The target is a helix-turn-helix transcriptional regulator from Novosphingobium.

Target sequence: MSLIEWRRQSMESKLIRATPALSPREHDVLMLCAKGNTDDGIAEALHISHSTVRFHMRNACTKLDAVNRRHAIYRACSLGCLGPEKH

Starting binder sequence: SLRPAIEFGRIVVRAMEAQRRRLAERLANASSPGERRKIFRDIRDAIEDDRSAIRIIESRSRANGGNAELDRKIAALKDVVRRLERLLAQQ

Folding the sequences together gives this model.
């Protein structure tokens, strides 16, 4: 790894930490929502309750300063909080 | 930069088309009035989500003086809304 790559990687890590960090569950819920799953589908996929899905989605929206889940997905795209989408 | 809006548009078009297909399939296979009522609520929620995505993409396209790729995404999402509204008409 070159010094330039190390510095770029270090700067990106700092930038990610400076933005609101999604918990692993919040990230999973947001990603599955981005794939078009309903709250029931997300609950089934993650083996959690429907109300727990909504709790994580609400927290994700708050952390991303978003007014709804579509806005949260847009904010996540803009901030690099969602990884590359395979589909 | 329009890069996030283009990525968002790609994600949402694919997701909303998949969701519409699943909702249509669930509705065709529904066996009880309770199940049908839940599916219609999910259709109304999908329409609201789709319209929210349209507003976001429209805003970014206008702020940049128009963009043909974003406009194609908007048209695709509007088509999905029309198809969801047809499903809702079975209510």

All structures and effects described here are predictions from a model, and none has been checked by experiment.

## Candidate 1: F8→Y, D49→S, A53→V

Making F8→Y, D49→S and A53→V together is predicted to be highly unfavorable for binding. In the starting design, which is the first incumbent, binder F8 on helix 1 rests against target R70, I73 and Y74. On helix 2, D49 lies against target R69, and A53 grazes target R70. The candidate has no reliable bound pose, so its new contacts cannot be read. An added hydroxyl, a lost negative charge and a bulkier side chain could each contribute.

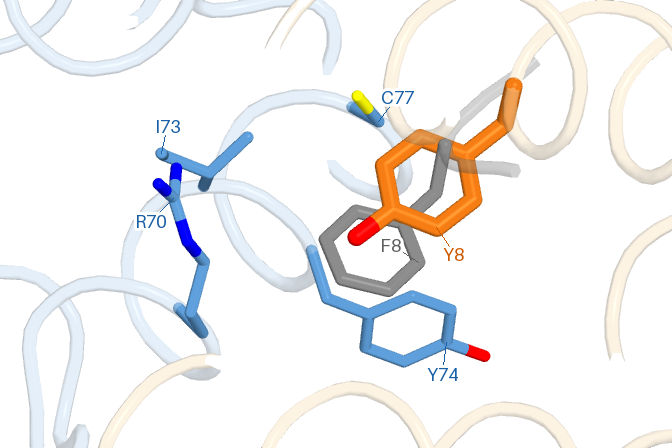
F8→Y is laid onto the incumbent's pose near target R70, I73, Y74 and C77, with the old side chain gray, the new one orange and the target's residues blue. In every panel, a dashed line is a polar contact in that particular model; the text counts only contacts that most of the models share.

## Candidate 2: D49→E

When the binder is modified through D49→E, its predicted affinity falls. Glutamate keeps the negative charge and still packs against target R69, so the contacts do not explain the loss. Its extra methylene may place the charge less well, or add flexibility that must be given up on binding.

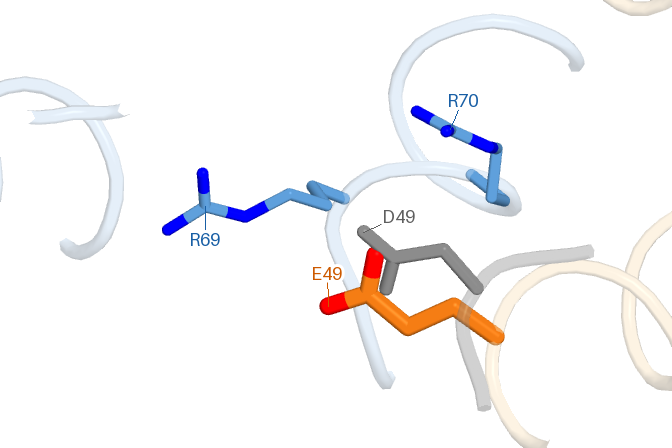
D49→E is shown with target R69 and R70.

## Candidate 3: F8→H

With F8→H, the modelled interaction is severely undermined. Phenylalanine lays a nonpolar ring against target R70, I73 and Y74, whereas the histidine version cannot be placed on the target with confidence. Histidine is also aromatic, but it is smaller and its nitrogens need hydrogen-bond partners. This patch probably prefers a ring without polar atoms.

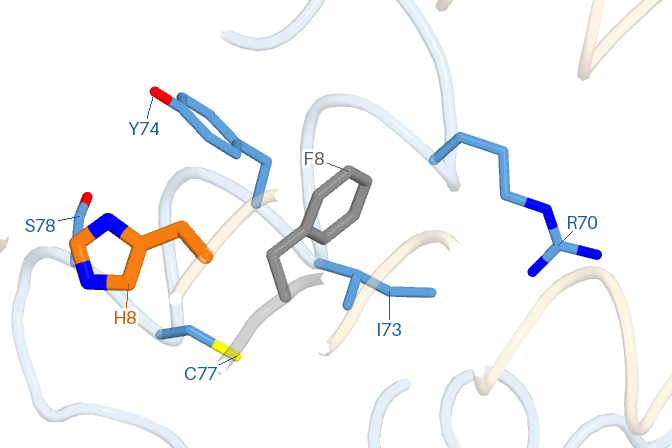
F8→H is shown with target R70, I73, Y74, C77 and S78.

## Candidate 4: A5→L

A5→L, on helix 1 of the binder, is predicted to disfavor binding. Alanine only brushes target Y74, and leucine packs against it, yet the added contact brings no benefit. Binder F8, I56 and R60 already surround that tyrosine in the incumbent, so a larger neighbor may crowd them.

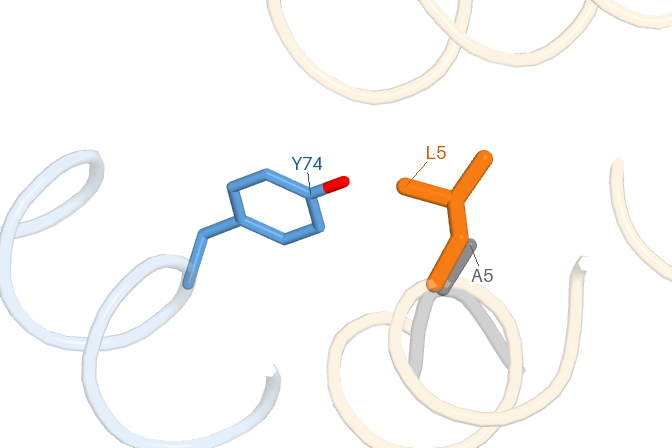
A5→L is shown with target Y74.

## Candidate 5: I11→L, R14→S, S52→Y

If I11→L, R14→S and S52→Y are applied, binding is expected to drop sharply. Binder I11 packs on target A34, while leucine only skims target A34, C77 and L82. Position 14 makes no lasting contact either way. Binder S52 gives up its hydrogen bond to target N68, and the tyrosine leans on target N68 and H71 instead.

Further away, binder K38 loses its salt bridge to target D40, binder I56 leaves target H71, and the like charges of binder D42 and target D40 separate. This suggests that helix 2 has shifted, perhaps to make room for the tyrosine, though the three changes cannot be judged individually.

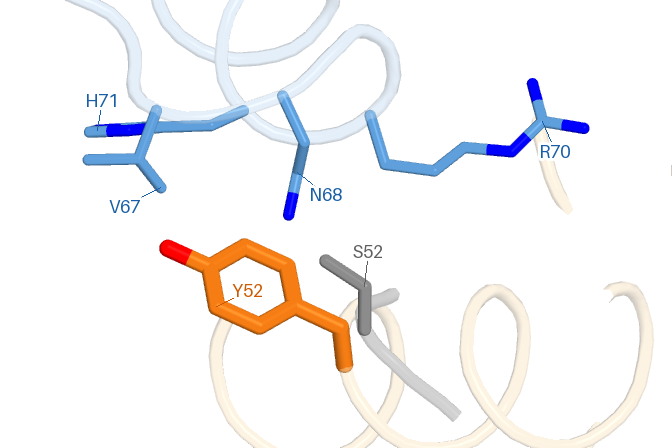
S52→Y is shown with target V67, N68, R70 and H71.

## Candidate 6: R14→L, A53→Y, R60→I

The combination of R14→L, A53→Y and R60→I is computed to be very unfavorable. In the incumbent, R14 has no persistent partner, A53 just reaches target R70, and R60 lies against target Y74. No trustworthy complex emerges for the candidate. Tyrosine may not fit where alanine sits, and isoleucine lacks the reach and charge that let arginine lie along an aromatic ring.

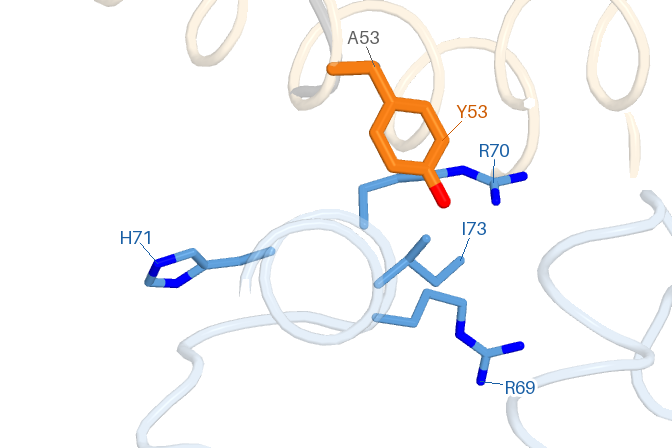
A53→Y is laid onto the incumbent's pose near target R69, R70, H71 and I73.

## Candidate 7: D49→Y

Through D49→Y, the binder's predicted affinity falls steeply. The aspartate sits against target R69, and with tyrosine in its place the binding pose becomes uncertain. A compact acid has given way to a large neutral ring beside a pair of target arginines. Since glutamate also does worse, this position seems to need shortness and probably negative charge as well.

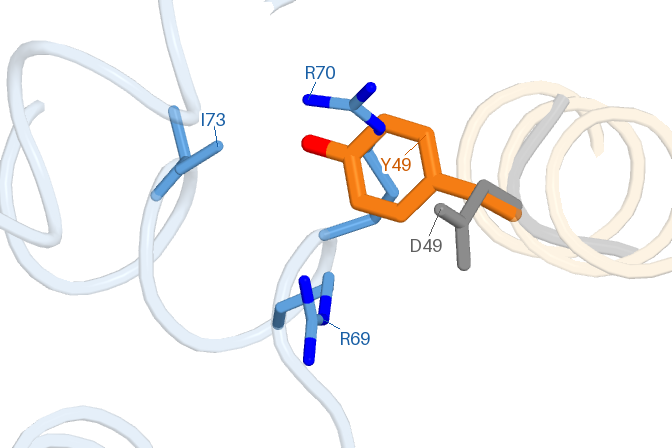
D49→Y is laid onto the incumbent's pose near target R69, R70 and I73.

## Candidate 8: R22→T

After R22→T, the predicted interaction is essentially undisturbed. Binder R22, on helix 1, donates a hydrogen bond to the backbone of target G36 in a loop. Threonine makes no sustained contact, while binder Q19 now packs against target T38. Either the exposed hydrogen bond is worth little or the new packing makes up for it. With no gain, the starting design remains the incumbent.

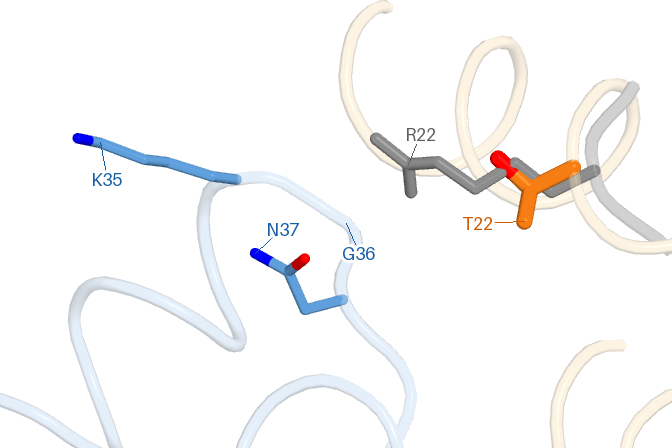
R22→T is shown with target K35, G36 and N37.

## Candidate 9: I11→M, M16→H, R60→G

I11→M, M16→H and R60→G together strongly disfavor binding in the prediction. Beforehand, binder I11 meets target A34, M16 lightly touches target R70, and R60 covers part of target Y74. Afterwards there is no dependable pose to inspect. Glycine removes the side chain at 60 and tends to weaken a helix, which makes it a suspect, but the other changes may also matter.

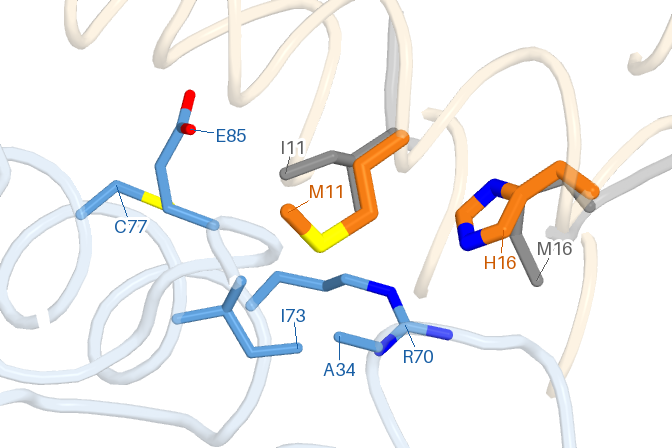
I11→M and M16→H are shown with target A34, R70, I73, C77 and E85.

## Candidate 10: P4→S

If P4→S is introduced, predicted binding goes down a long way. Binder P4, near the start of helix 1, packs against target S78, and the serine version finds no convincing way to dock. Proline offers a small nonpolar surface and restrains the backbone where a helix begins. Serine does neither, so the loss could come from packing, from helix geometry or from both.

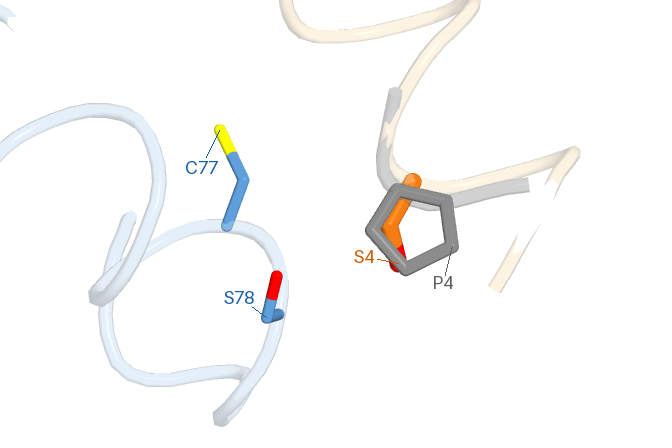
P4→S is shown with target C77 and S78.

## Candidate 11: P4→T, R22→S, D49→Y

The set P4→T, R22→S and D49→Y has a markedly unfavorable predicted effect. It replaces the binder residues that contact target S78, G36 and R69, respectively, and leaves the arrangement of the complex unresolved. D49→Y alone has a similar effect, so this result says little about threonine at 4 or serine at 22.

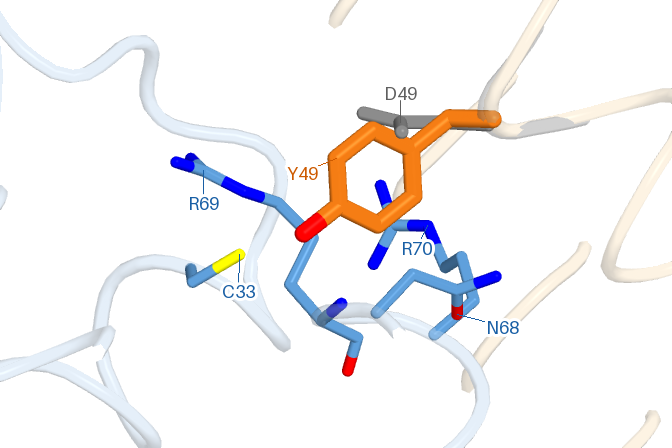
D49→Y is laid onto the incumbent's pose near target C33, N68, R69 and R70.

## Candidate 12: R22→Y

With the binder modified through R22→Y, its predicted affinity rises. The hydrogen bond to the backbone of target G36 goes, and the tyrosine packs against target T38, as does binder Q19. Threonine at 22 gives up the same bond without a direct replacement and only breaks even. The ring therefore probably helps by reaching the target and covering some of its surface. This candidate becomes the incumbent.

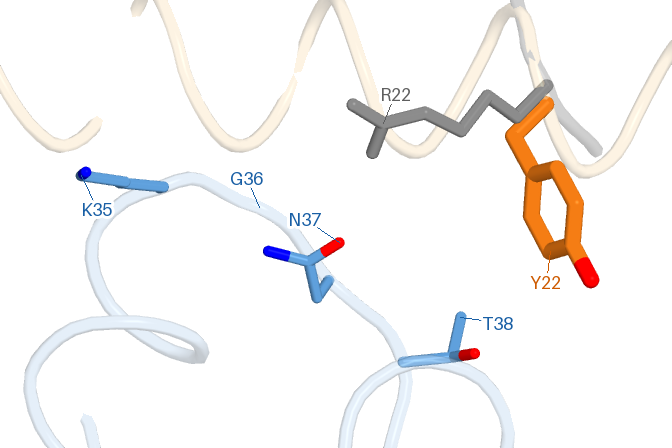
R22→Y is shown with target K35, G36, N37 and T38.

## Candidate 13: V12→Q, Q19→R, Y22→R

Under V12→Q, Q19→R and Y22→R, the modelled interaction is reinforced. Binder V12 makes only slight contact with target R70 in the incumbent. Glutamine is longer and has an amide that can both donate and accept hydrogen bonds, and it bonds to target R70 and the backbone of target A34. Position 19 moves from target T38 to target G36, although its new positive charge lies near target R70. The restored R22 merely brushes target K35, G36 and N37.

The surrounding contacts also rearrange. Binder F8 trades target R70 for C77, binder M16 and S52 pack against target R70, and binder I11 no longer packs on target A34. The Q12 hydrogen bonds are a plausible source of the gain, but no variant separates them from R19. This candidate is the new incumbent, carrying Q12 and R19 forward with arginine back at 22.

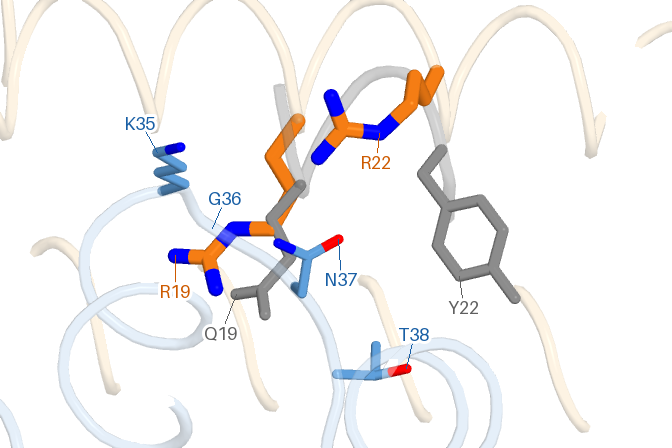
Q19→R and Y22→R are shown with target K35, G36, N37 and T38.

## Candidate 14: E7→K

E7→K, on helix 1 of the binder, has a roughly neutral influence on predicted binding. Glutamate scarcely reaches target C77, while lysine packs against it and hydrogen-bonds to the backbone of target L82. Meanwhile, binder Q12 loses its bond to the backbone of target A34. The gains and the loss may cancel, and the incumbent keeps E7.

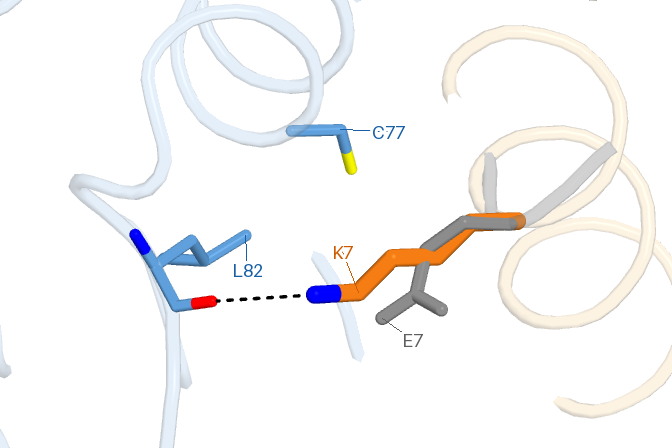
E7→K is shown with target C77 and L82.

## Candidate 15: Q12→R, A15→P, I56→T

If Q12→R, A15→P and I56→T are applied, binding is predicted to go down drastically. In the incumbent, Q12 bonds to target A34 and R70, A15 sits against target K35, and I56 packs on target R70, H71 and Y74. The candidate yields no credible pose, and each change has a possible cost. Arginine puts a positive charge beside target R70, proline interrupts the backbone hydrogen bonds in mid-helix, and threonine shrinks a nonpolar contact and makes it more polar.

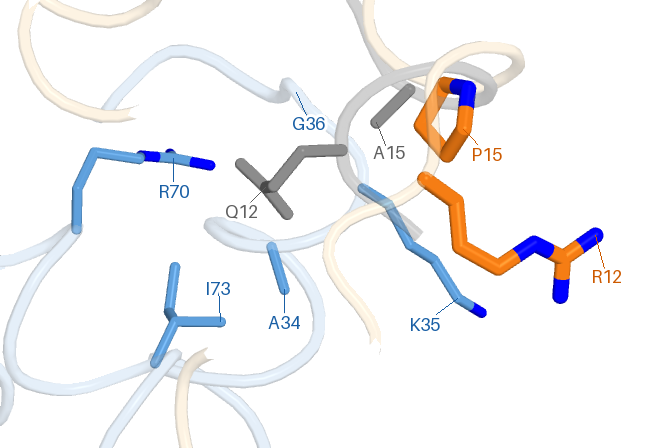
Q12→R and A15→P are laid onto the incumbent's pose near target A34, K35, G36, R70 and I73.

## Candidate 16: I56→L

The single change I56→L is predicted to be unfavorable. Leucine keeps the packing against target R70 and H71 but loses target Y74, and binder Q12 loses its bond to the backbone of target A34. The two side chains are equal in size and branch at different carbons, so the site appears to select for shape as well as nonpolar character.

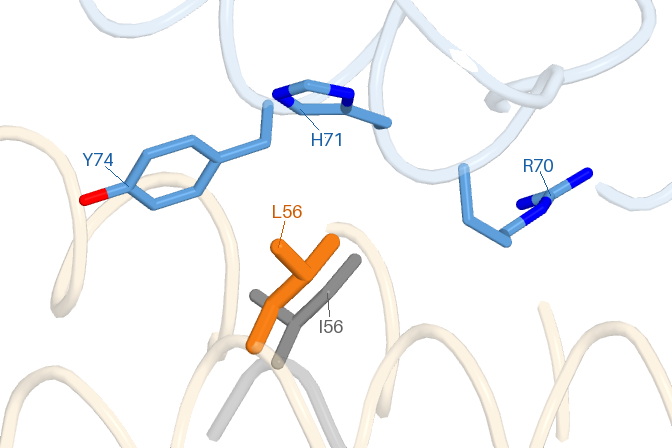
I56→L is shown with target R70, H71 and Y74.

## Candidate 17: F8→Y, A15→E, R19→E

When the binder is modified through F8→Y, A15→E and R19→E, its computed affinity falls heavily. The incumbent's F8 rests on target I73, Y74 and C77, its A15 on target K35, and its R19 on target G36. No well-defined complex remains to compare with these. Acids near target K35 and R70 might look complementary, but any such benefit fails to rescue the combination. Glutamate may be too large for position 15, or the hydroxyl at 8 may be the problem.

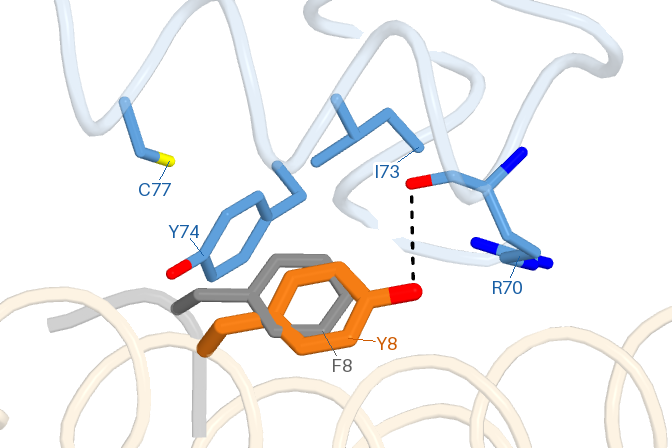
F8→Y is shown with target R70, I73, Y74 and C77.

## Candidate 18: F8→Y, M16→I, R19→K

Owing to F8→Y, M16→I and R19→K, the predicted interaction is greatly weakened. Binder Y8 still packs on target I73 and Y74 and gains a hydrogen bond to the backbone of target R70, but it loses target C77. Isoleucine at 16 drops methionine's contact with target R70. Binder K19 touches target G36 and T38 and remains near the like charge of target R70.

Elsewhere, binder Q12 loses its bond to target A34, binder D49 packs on target R69, and binder D42 approaches the like charge of target D40. Every candidate containing Y8 does much worse than its incumbent, which casts suspicion on the hydroxyl, although that change never appears alone.

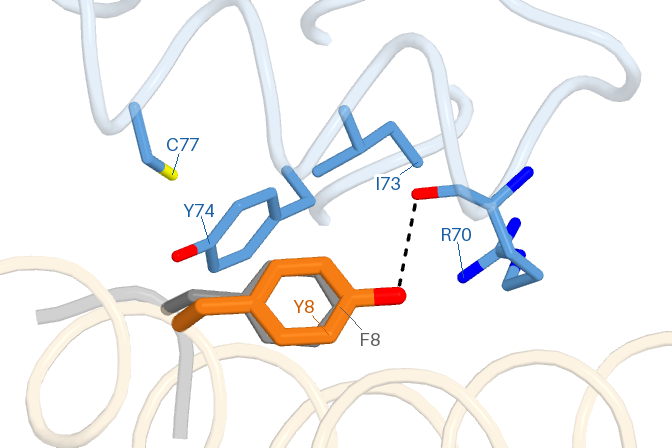
F8→Y is shown with target R70, I73, Y74 and C77.

## Candidate 19: R22→N, I56→T, R60→H

Taken together, R22→N, I56→T and R60→H are expected to disfavor binding strongly. Binder R22 touches the target only lightly, whereas I56 packs on target R70, H71 and Y74, and R60 on target Y74. The candidate's placement is too uncertain to show what survives. Since position 22 earlier tolerates threonine, the two changes beside target Y74 are the likelier cause.

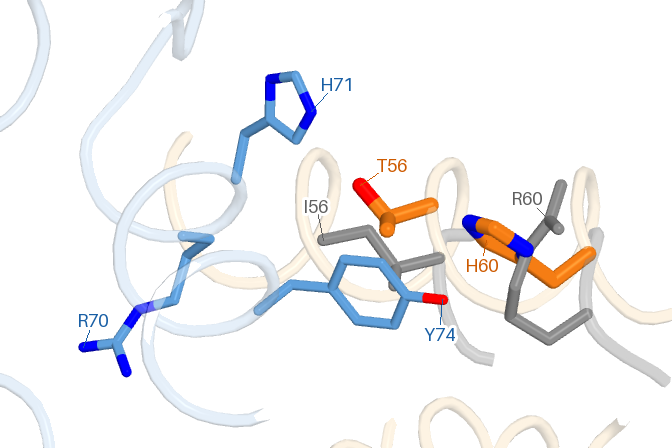
I56→T and R60→H are shown with target R70, H71 and Y74.

## What this target wants

The best design overall is candidate 13, which differs from the start only by V12→Q and Q19→R. It has a confidently modelled interface and is predicted to bind far better than the starting design.

Final binder sequence: SLRPAIEFGRIQVRAMEARRRRLAERLANASSPGERRKIFRDIRDAIEDDRSAIRIIESRSRANGGNAELDRKIAALKDVVRRLERLLAQQ

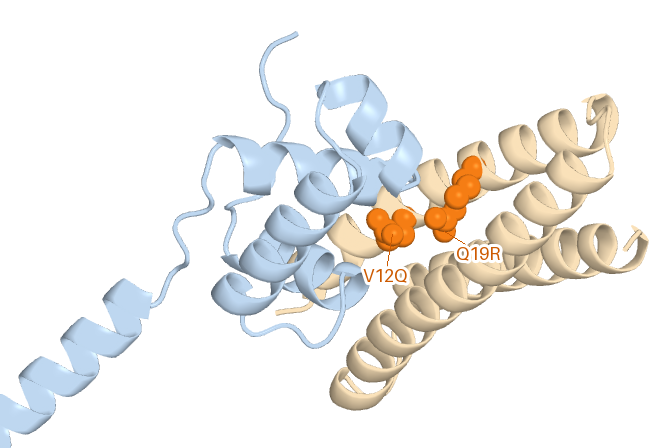
The whole final complex is shown with the target in pale blue, the binder in pale orange and the side chains that differ from the start as orange spheres.

The predictions favor close nonpolar packing along the target helix that runs from R69 to S78. On the binder, that means proline at 4 against target S78, phenylalanine at 8 against target I73, Y74 and C77, and isoleucine at 56 against target R70, H71 and Y74. Single replacements at each of these positions lower predicted binding. Binder R60 also covers target Y74, though it is only ever changed alongside other residues.

Target R70 is the center of the polar contacts. In the best design it forms a salt bridge with binder D49 and a hydrogen bond with binder Q12, while binder M16 and S52 pack against it. The predictions favor a short acid at 49 and support glutamine at 12 in combination with R19, which rests on target G36. Around these, binder S52 hydrogen-bonds to target N68, the small A15 fits against target K35, and binder K38 pairs with target D40. Positions 7 and 22 are more permissive, and tyrosine at 22 helps in the starting background.

The predictions argue against polar replacements at 4 and 8, extra bulk at 5 and 49, and leucine at 56. With less certainty, they also warn against large rings at 52 and 53 and proline or glycine within the contact helices. An added contact or a conservative swap is no assurance of better predicted binding, because this surface appears to favor side chains that fit without displacing their neighbors.